Scientist: How does a nanobody grip a helical surface where exposed hydrophobic side chains sit among charged ones? It has to cover the first kind without stranding the second. The target is a bacterial tetratricopeptide repeat protein.

Target sequence: MSTETHTNASEEPVQASVSLGVADLLKEGDGLAREKKWSEALERYRAAVAFEPANAHIHFLIGSCHFKLNEGPQAREALFRAVSLDPANEKIRTWIYRITGMYPGGQVPEA

Starting nanobody: EVQLVESGGGVVQPGGSLRLSCVASRITSSIYYMAWYRQTPGNQRDWLATILSGGVKFYADSVKGRFTVSRDNAKNTVYLQMNSLRPEDTALYYCRDLLYNYWGQGTLVTVSS

A model of the two together, with the target as the first chain:
């Protein structure tokens, strides 16, 4: 449905309409990534991040796709953007360690 | 062992400019992945800008076009040039080493009319 109506329908949705394209894009991207279609997943994640450019999780997903595509510089750029936006996120920091070989303070992340 | 020291803060009128510096001392290998944040009382630190080793730069939408991050590797220093300052830019400004996860002590910027 394009917008509006019912509502709610659900939910709200808050607006729902404003954020609806992001949620759908992420669902599609995640499904494509599970099928290892990294380039197609990346297209969906890039479209999603245009709506939410400060969402660290989307940048993390973009970096993961670039990593799987053997695009190291692009993976590094996206992961550092993600960690800039969510600096306490241990999952993002674990990936930073893995791609650079350097972990702050010498600490090793928990398994 | 890395210590980050911010400087260049002060009081300035709206529309004014300041250049902040972040000097890294006792560096083992990098000021390559550096970012600037700011904080007002009672709030979390907000990300402003990041500069990567290859010179790639990112900005938060709230400061894009007004703030510019840059680096002088010979001086182990990262800068934040802040133009067209507004009262809402009043905050404590921090630099951060994103790889080693160190913070500086901060430098206060006050923009008041």
């Amino acid at each position: 449905m394009s917008t509006e109506t019912h509502t709610n329908a659900s939910e709200e949705p808050v607006q729902a309409s404003v954020s609806l394209g992001v949620a759908d894009l992420l669902k599609e991207g995640d499904g494509l990534a599970r099928e290892k279609k990294w380039s197609e997943a990346l297209e969906r994640y890039r479209a999603a991040v245009a709506f939410e450019p400060a969402n660290a999780h989307i940048h993390f997903l973009i970096g993961s796709c670039h990593f799987k595509l053997n695009e190291g510089p692009q993976a590094r750029e996206a992961l550092f953007r993600a960690v800039s936006l969510d600096p306490a996120n241990e999952k993002i920091r674990t990936w930073i360690y893995r791609i650079t070989g350097m972990y702050p303070g010498g600490q090793v992340p928990e398994a | 062992e890395v210590q980050l020291v911010e400087s260049g803060g002060g009081v300035v009128q709206p529309g004014g400019s300041l250049r902040l510096s972040c000097v890294a001392s006792r560096i083992t290998s990098s000021i390559y992945y550096m970012a600037w944040y700011r904080q007002t009382p009672g709030n979390q630190r907000d990300w402003l800008a990041t500069i990567l080793s290859g010179g790639v730069k990112f900005y938060a939408d709230s400061v894009k076009g007004r703030f510019t991050v840059s680096r002088d590797n010979a001086k182990n220093t990262v800068y934040l040039q802040m133009n067209s300052l507004r009262p809402e830019d009043t905050a404590l400004y921090y630099c951060r080493d994103l790889l080693y996860n160190y913070w500086g002590q901060g430098t206060l910027v006050t923009v008041s009319s």

Colleague: Numbering runs sequentially along each chain, with no antibody scheme. The structures and binding effects all come from prediction, so they are informed guesses, not measurements. At the start, the binder's Tyr33, Leu52 and Leu98 surround target Phe80. Its framework meets target Ser84, Leu85 and Pro87, and CDR3 reaches target Arg93.

Scientist: How does Asn101 to Gln, in the binder's CDR3, change affinity?

Colleague: It probably lowers it. Either amide rests against target Arg93, but the backbone hydrogen bond from binder Leu98 to that arginine disappears, perhaps because the longer side chain nudges the loop. The starting design remains the parent sequence.

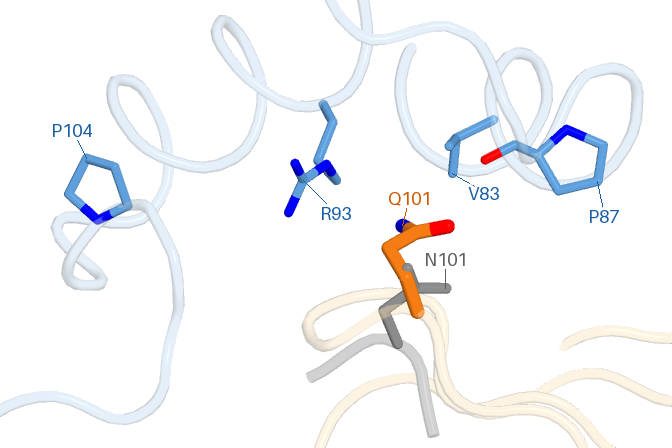
Asn101 to Gln near target Arg93 and Pro87, with the old side chain gray, the new one orange and target residues blue. In every panel, a dashed line is a polar contact in that particular model; the discussion ignores those that don't recur across predictions.

Scientist: Tell me if Leu52 to Met with Phe58 to Asp compromises binding.

Colleague: Yes, severely, in the prediction. Both CDR2 residues lie against target Glu77, with Leu52 also touching target Phe80 and Phe58 touching target Arg81. The variant has no dependable docked position. Trading a ring for a carboxylate beside Glu77 could be costly, though the methionine may contribute.

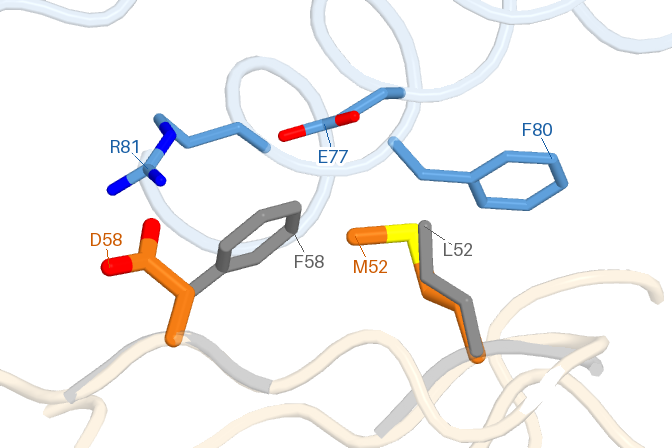
Leu52 to Met and Phe58 to Asp, overlaid on the parent pose by target Glu77, Phe80 and Arg81.

Scientist: Would Ser29 to Ala, Leu98 to Tyr and Tyr100 to Met disrupt binding?

Colleague: Yes, predicted binding falls sharply, and the complex becomes uncertain. Ser29, in CDR1, has no consistent contact to lose. In CDR3, Leu98 touches target Phe80 and Tyr100 touches target Met102. Tyrosine may be too bulky at 98, but nothing separates these substitutions.

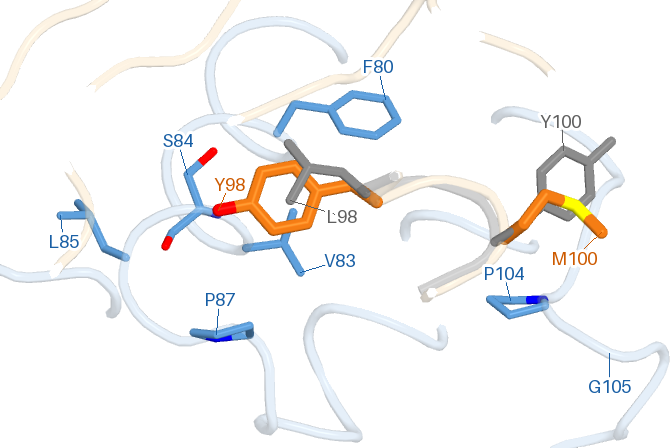
Leu98 to Tyr and Tyr100 to Met, overlaid on the parent pose near target Phe80, Val83 and Pro104.

Scientist: What happens to binding with Phe58 to Tyr and Tyr100 to His?

Colleague: It likely drops a long way, with no reliable placement of the nanobody. The parent's rings contact target Glu77 and Arg81 from position 58, and target Met102 from position 100. Both substitutions keep a ring, and those contacts don't explain so large a loss.

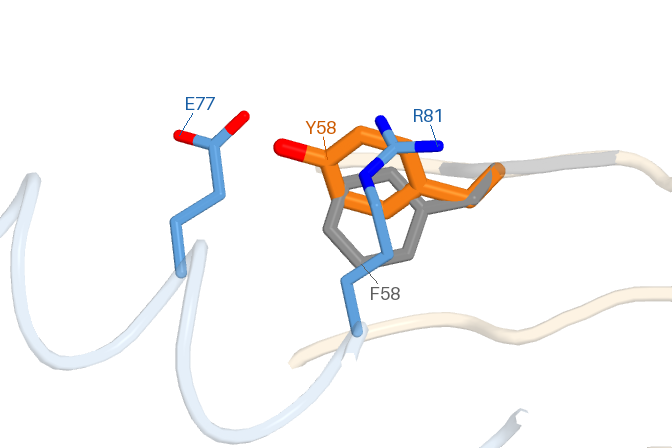
Phe58 to Tyr, overlaid on the parent pose beside target Glu77 and Arg81.

Scientist: What's the likely effect of Leu52 to Lys with Leu98 to Phe?

Colleague: Likely a large loss, leaving no convincing complex. Both leucines flank target Phe80. Lysine could in principle pair with target Glu77, but it brings charge to a hydrophobic contact, while phenylalanine may crowd position 98. Either could be responsible.

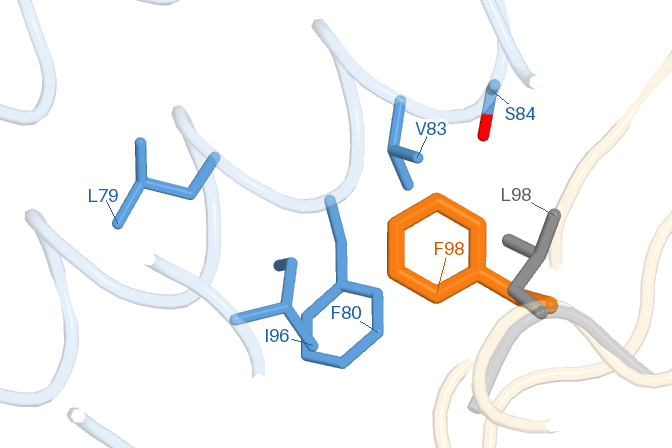
Leu98 to Phe, overlaid on the parent pose near target Phe80, Val83 and Ile96.

Scientist: Give a verdict on Tyr33 to Glu, Tyr100 to Asn and Asn101 to Leu: tighter, looser or the same?

Colleague: Tighter, by prediction, and this becomes the parent sequence. In CDR1, Glu33 keeps tyrosine's contact with target Phe80 and adds a salt bridge to target Arg76. Asn100 gives up target Met102 and only grazes target Pro104, while Leu101 stays against target Arg93. Binder Leu99 gains contact with Phe80 and Pro104, though binder Leu98 loses its backbone bond to Arg93. The salt bridge is an attractive explanation, but the substitutions arrive together.

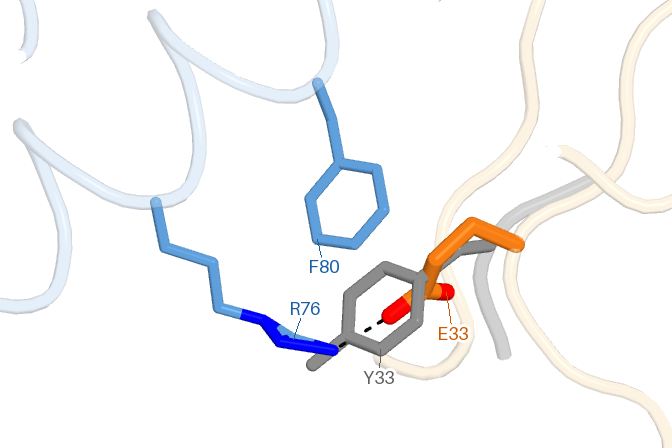
Tyr33 to Glu beside target Arg76 and Phe80.

Scientist: How do Leu98 to Ser and Asn100 to Trp change affinity?

Colleague: They probably lower it greatly, and the docking becomes unreliable. Leu98 now covers target Phe80 and Val83, which a small polar serine would do poorly. Tryptophan also adds considerable bulk where asparagine merely brushes target Pro104.

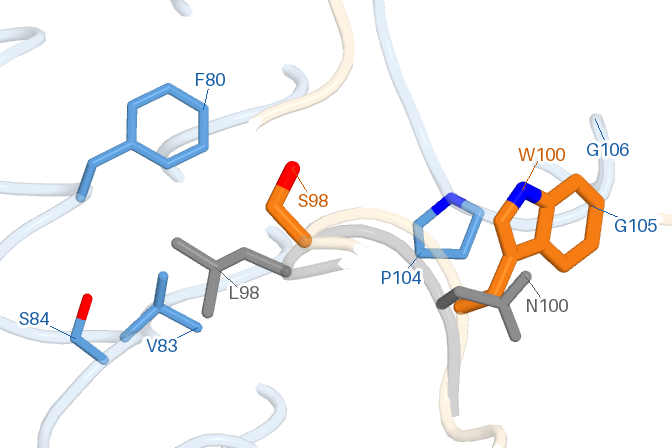
Leu98 to Ser and Asn100 to Trp, overlaid on the parent pose near target Phe80, Val83 and Pro104.

Scientist: Tell me if Thr50 to Arg with Asn100 to Asp compromises binding.

Colleague: Yes, heavily: the prediction finds no trustworthy arrangement. Thr50, in CDR2, hydrogen-bonds to target Ser84, and a long charged arginine probably can't fit the same space. The aspartate adds charge near target Pro104, with an effect that can't be separated.

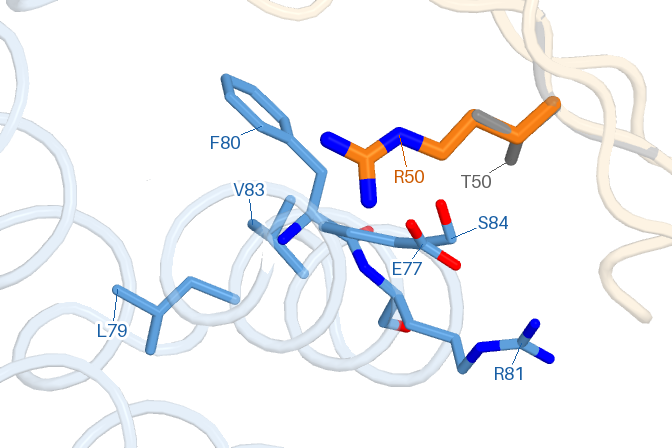
Thr50 to Arg, overlaid on the parent pose near target Phe80, Arg81 and Ser84.

Scientist: Would Glu33 to Trp with Leu99 to Gln disrupt binding?

Colleague: Yes, it is predicted to suffer badly, with the binding position in doubt. Tryptophan cannot replace the salt bridge to target Arg76, and glutamine puts a polar amide where Leu99 meets target Phe80, Met102 and Pro104. Both losses could matter.

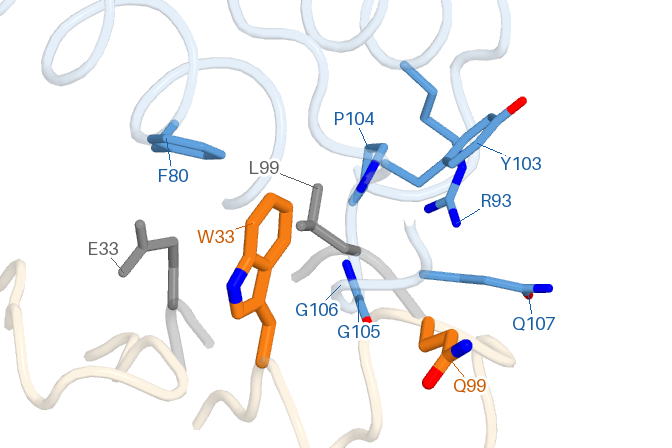
Glu33 to Trp and Leu99 to Gln, with target Phe80, Arg93 and Pro104.

Scientist: What happens to binding with Thr50 to Lys, Phe58 to Gly and Leu101 to Trp?

Colleague: It likely goes far down, and no clear complex emerges. Lysine replaces the short hydroxyl partner of target Ser84, glycine removes the ring over target Glu77 and Arg81, and tryptophan adds bulk beside target Arg93. Any of these could do harm.

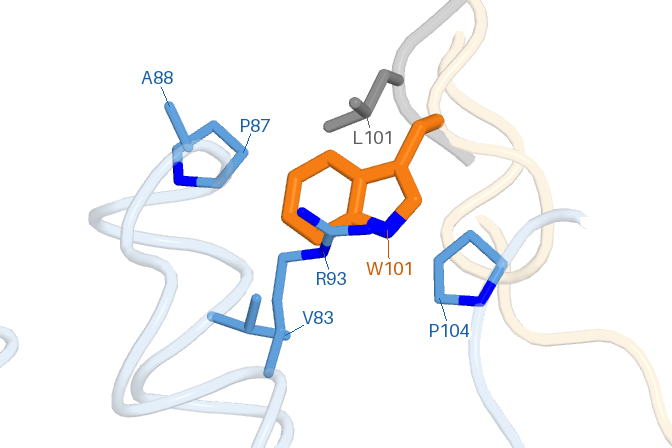
Leu101 to Trp, overlaid on the parent pose near target Pro87, Arg93 and Pro104.

Scientist: What's the likely effect of returning Glu33 to Tyr alone?

Colleague: Likely a large loss, with the docking no longer credible. This isolates position 33. Tyrosine can touch target Phe80, as it does in the starting design, but cannot form a salt bridge with target Arg76. That suggests the charge pair matters greatly, at least with this CDR3.

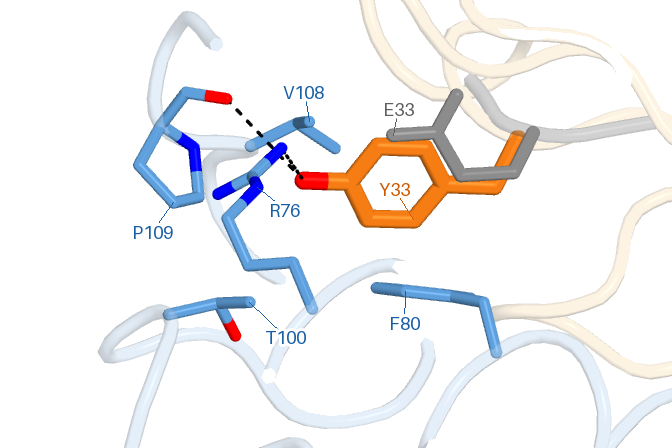
Glu33 to Tyr, with target Arg76 and Phe80.

Scientist: And your verdict on Leu101 to Gln?

Colleague: Tighter in the prediction, so it joins the parent sequence. Glutamine keeps the contact with target Arg93 and reaches target Gly105, while binder Leu99 lets go of target Pro104. A polar side chain may suit this spot better than leucine. Yet glutamine does worse than asparagine in the starting design, so the comparison and surrounding sequence matter.

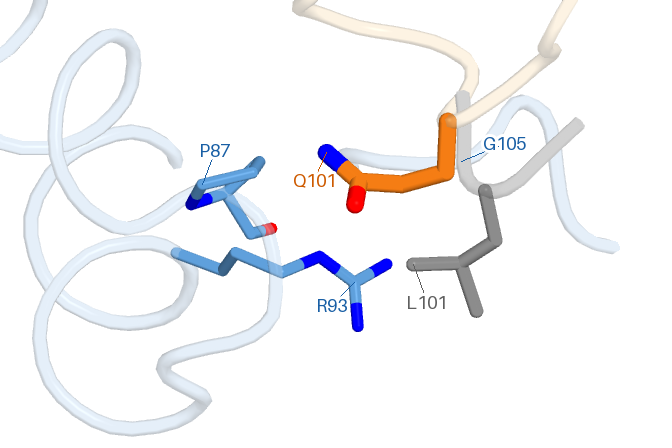
Leu101 to Gln among target Pro87, Arg93 and Gly105.

Scientist: How do Arg96 to Met and Gln101 to Gly change affinity?

Colleague: They probably raise it, and both carry forward. At the base of CDR3, methionine keeps arginine's contact with target Pro87, offering that nonpolar ring an uncharged neighbor. Glycine loses target Gly105 and scarcely reaches target Arg93. Binder Leu98 regains its backbone bond to Arg93, while binder Leu99 leaves target Phe80. Glycine may let the loop settle, but neither substitution can be credited alone.

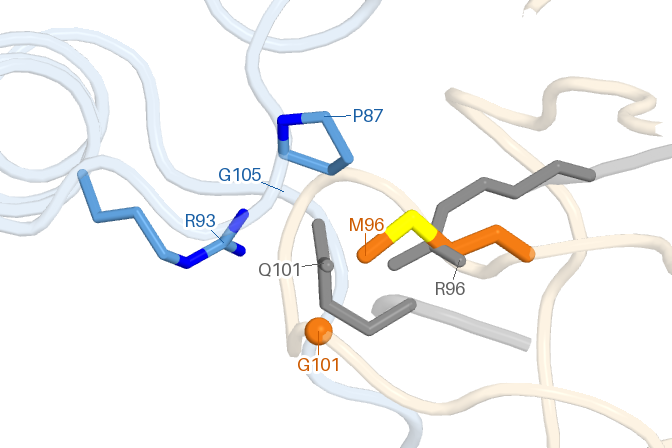
Arg96 to Met and Gln101 to Gly near target Pro87, Arg93 and Gly105.

Scientist: Tell me if Ser29 to Tyr, Glu33 to Asp and Gly101 to Ser compromise binding.

Colleague: Yes, predicted binding weakens, so the parent sequence stays. Position 29 still has no lasting contact. Asp33 retains both the salt bridge to target Arg76 and the contact with target Phe80, and Ser101 even adds a hydrogen bond to target Arg93. The contacts don't account for the decline.

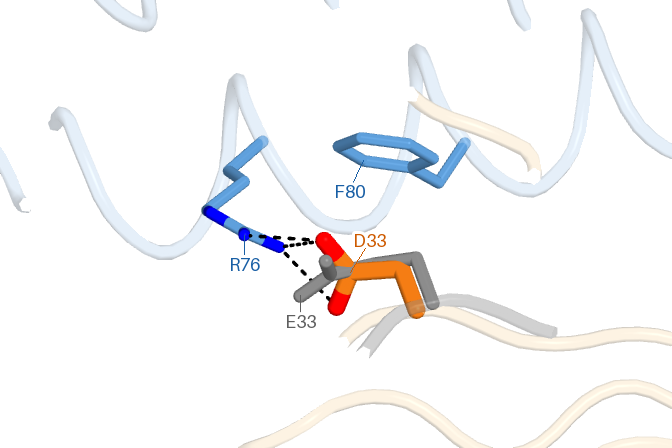
Glu33 to Asp beside target Arg76 and Phe80.

Scientist: Would Ser53 to Asn with Phe58 to Ala disrupt binding?

Colleague: Yes, the modelled loss is large, and the nanobody shifts on the target. In the parent's CDR2, Ser53 hydrogen-bonds to target Arg76 and Phe58 lies across target Glu77 and Arg81. Neither replacement holds a stable contact, so this loop apparently loses its footing.

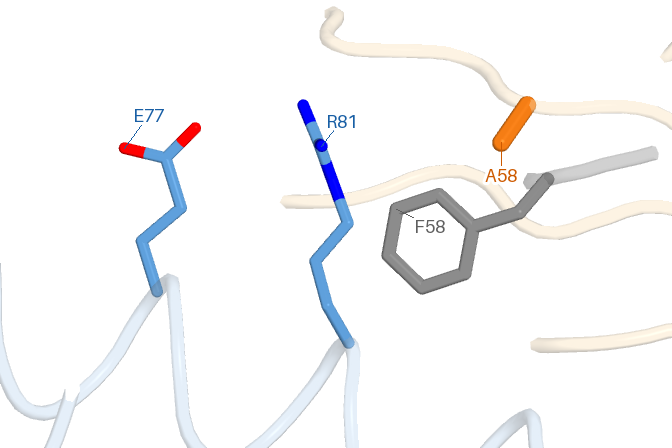
Phe58 to Ala beside target Glu77 and Arg81.

Scientist: What happens to binding with Glu33 to Arg, Phe58 to Leu and Leu98 to Pro?

Colleague: It likely falls steeply, and the placement becomes doubtful. Arginine would face target Arg76 with like charge, and leucine offers target Glu77 and Arg81 less surface than the ring. Proline could distort the backbone that bonds to target Arg93 while covering less of target Phe80 and Val83. The blame can't be divided.

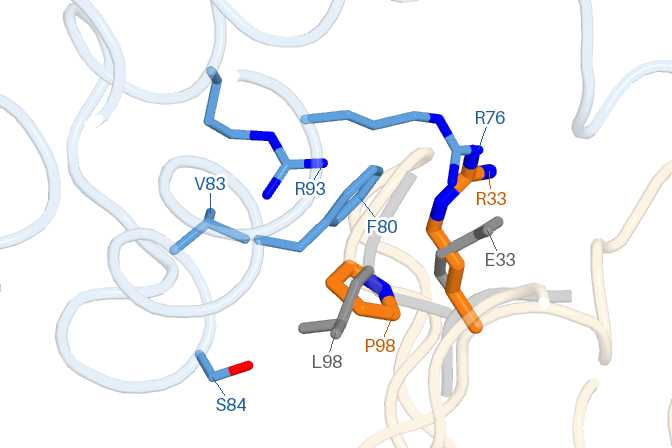
Glu33 to Arg and Leu98 to Pro, overlaid on the parent pose near target Arg76, Phe80 and Arg93.

Scientist: Which design comes out best overall?

Colleague: The one carrying Glu33, Met96, Asn100 and Gly101. It is predicted to bind far better than the start, and its interface is modelled with confidence.

Final sequence: EVQLVESGGGVVQPGGSLRLSCVASRITSSIYEMAWYRQTPGNQRDWLATILSGGVKFYADSVKGRFTVSRDNAKNTVYLQMNSLRPEDTALYYCMDLLNGYWGQGTLVTVSS

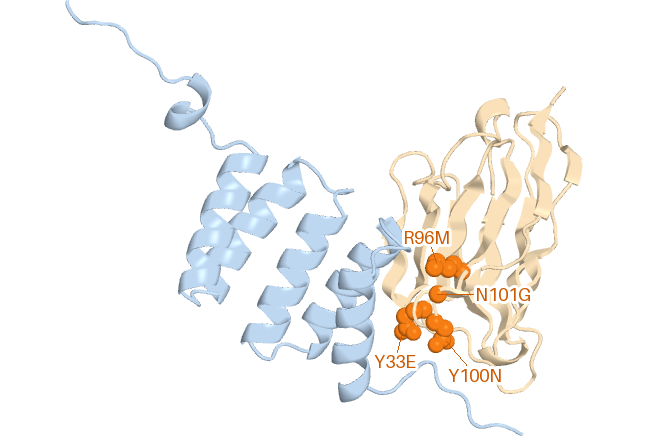
The final complex, with the target pale blue, the binder pale orange and side chains that differ from the start as orange spheres.

Scientist: So what does this target want from a binder?

Colleague: The predictions favor hydrophobic cover for target Phe80, with an acid alongside for target Arg76. Binder Glu33 does both jobs and has the clearest individual support. Binder Leu52 and Leu98 complete the cover, Ser53 also bonds to Arg76, and Phe58 spans target Glu77 and Arg81.

Target Ser84 takes hydrogen bonds from the binder's small Thr50 and, at its backbone, from framework Tyr37. Binder Trp47 rests on target Ser84 and Leu85, while binder Tyr37, Met96 and Trp103 give target Pro87 uncharged neighbors. Target Arg93 is held by the backbone of binder Leu98 and Leu99, and the best design has no side chain at 101.

The predictions argue against aromatic or positive residues at binder position 33, long positive ones at 50, and replacing Phe58 or Leu98, although most of that evidence comes from combined substitutions. An extra hydrogen bond alone is no guarantee of better predicted binding.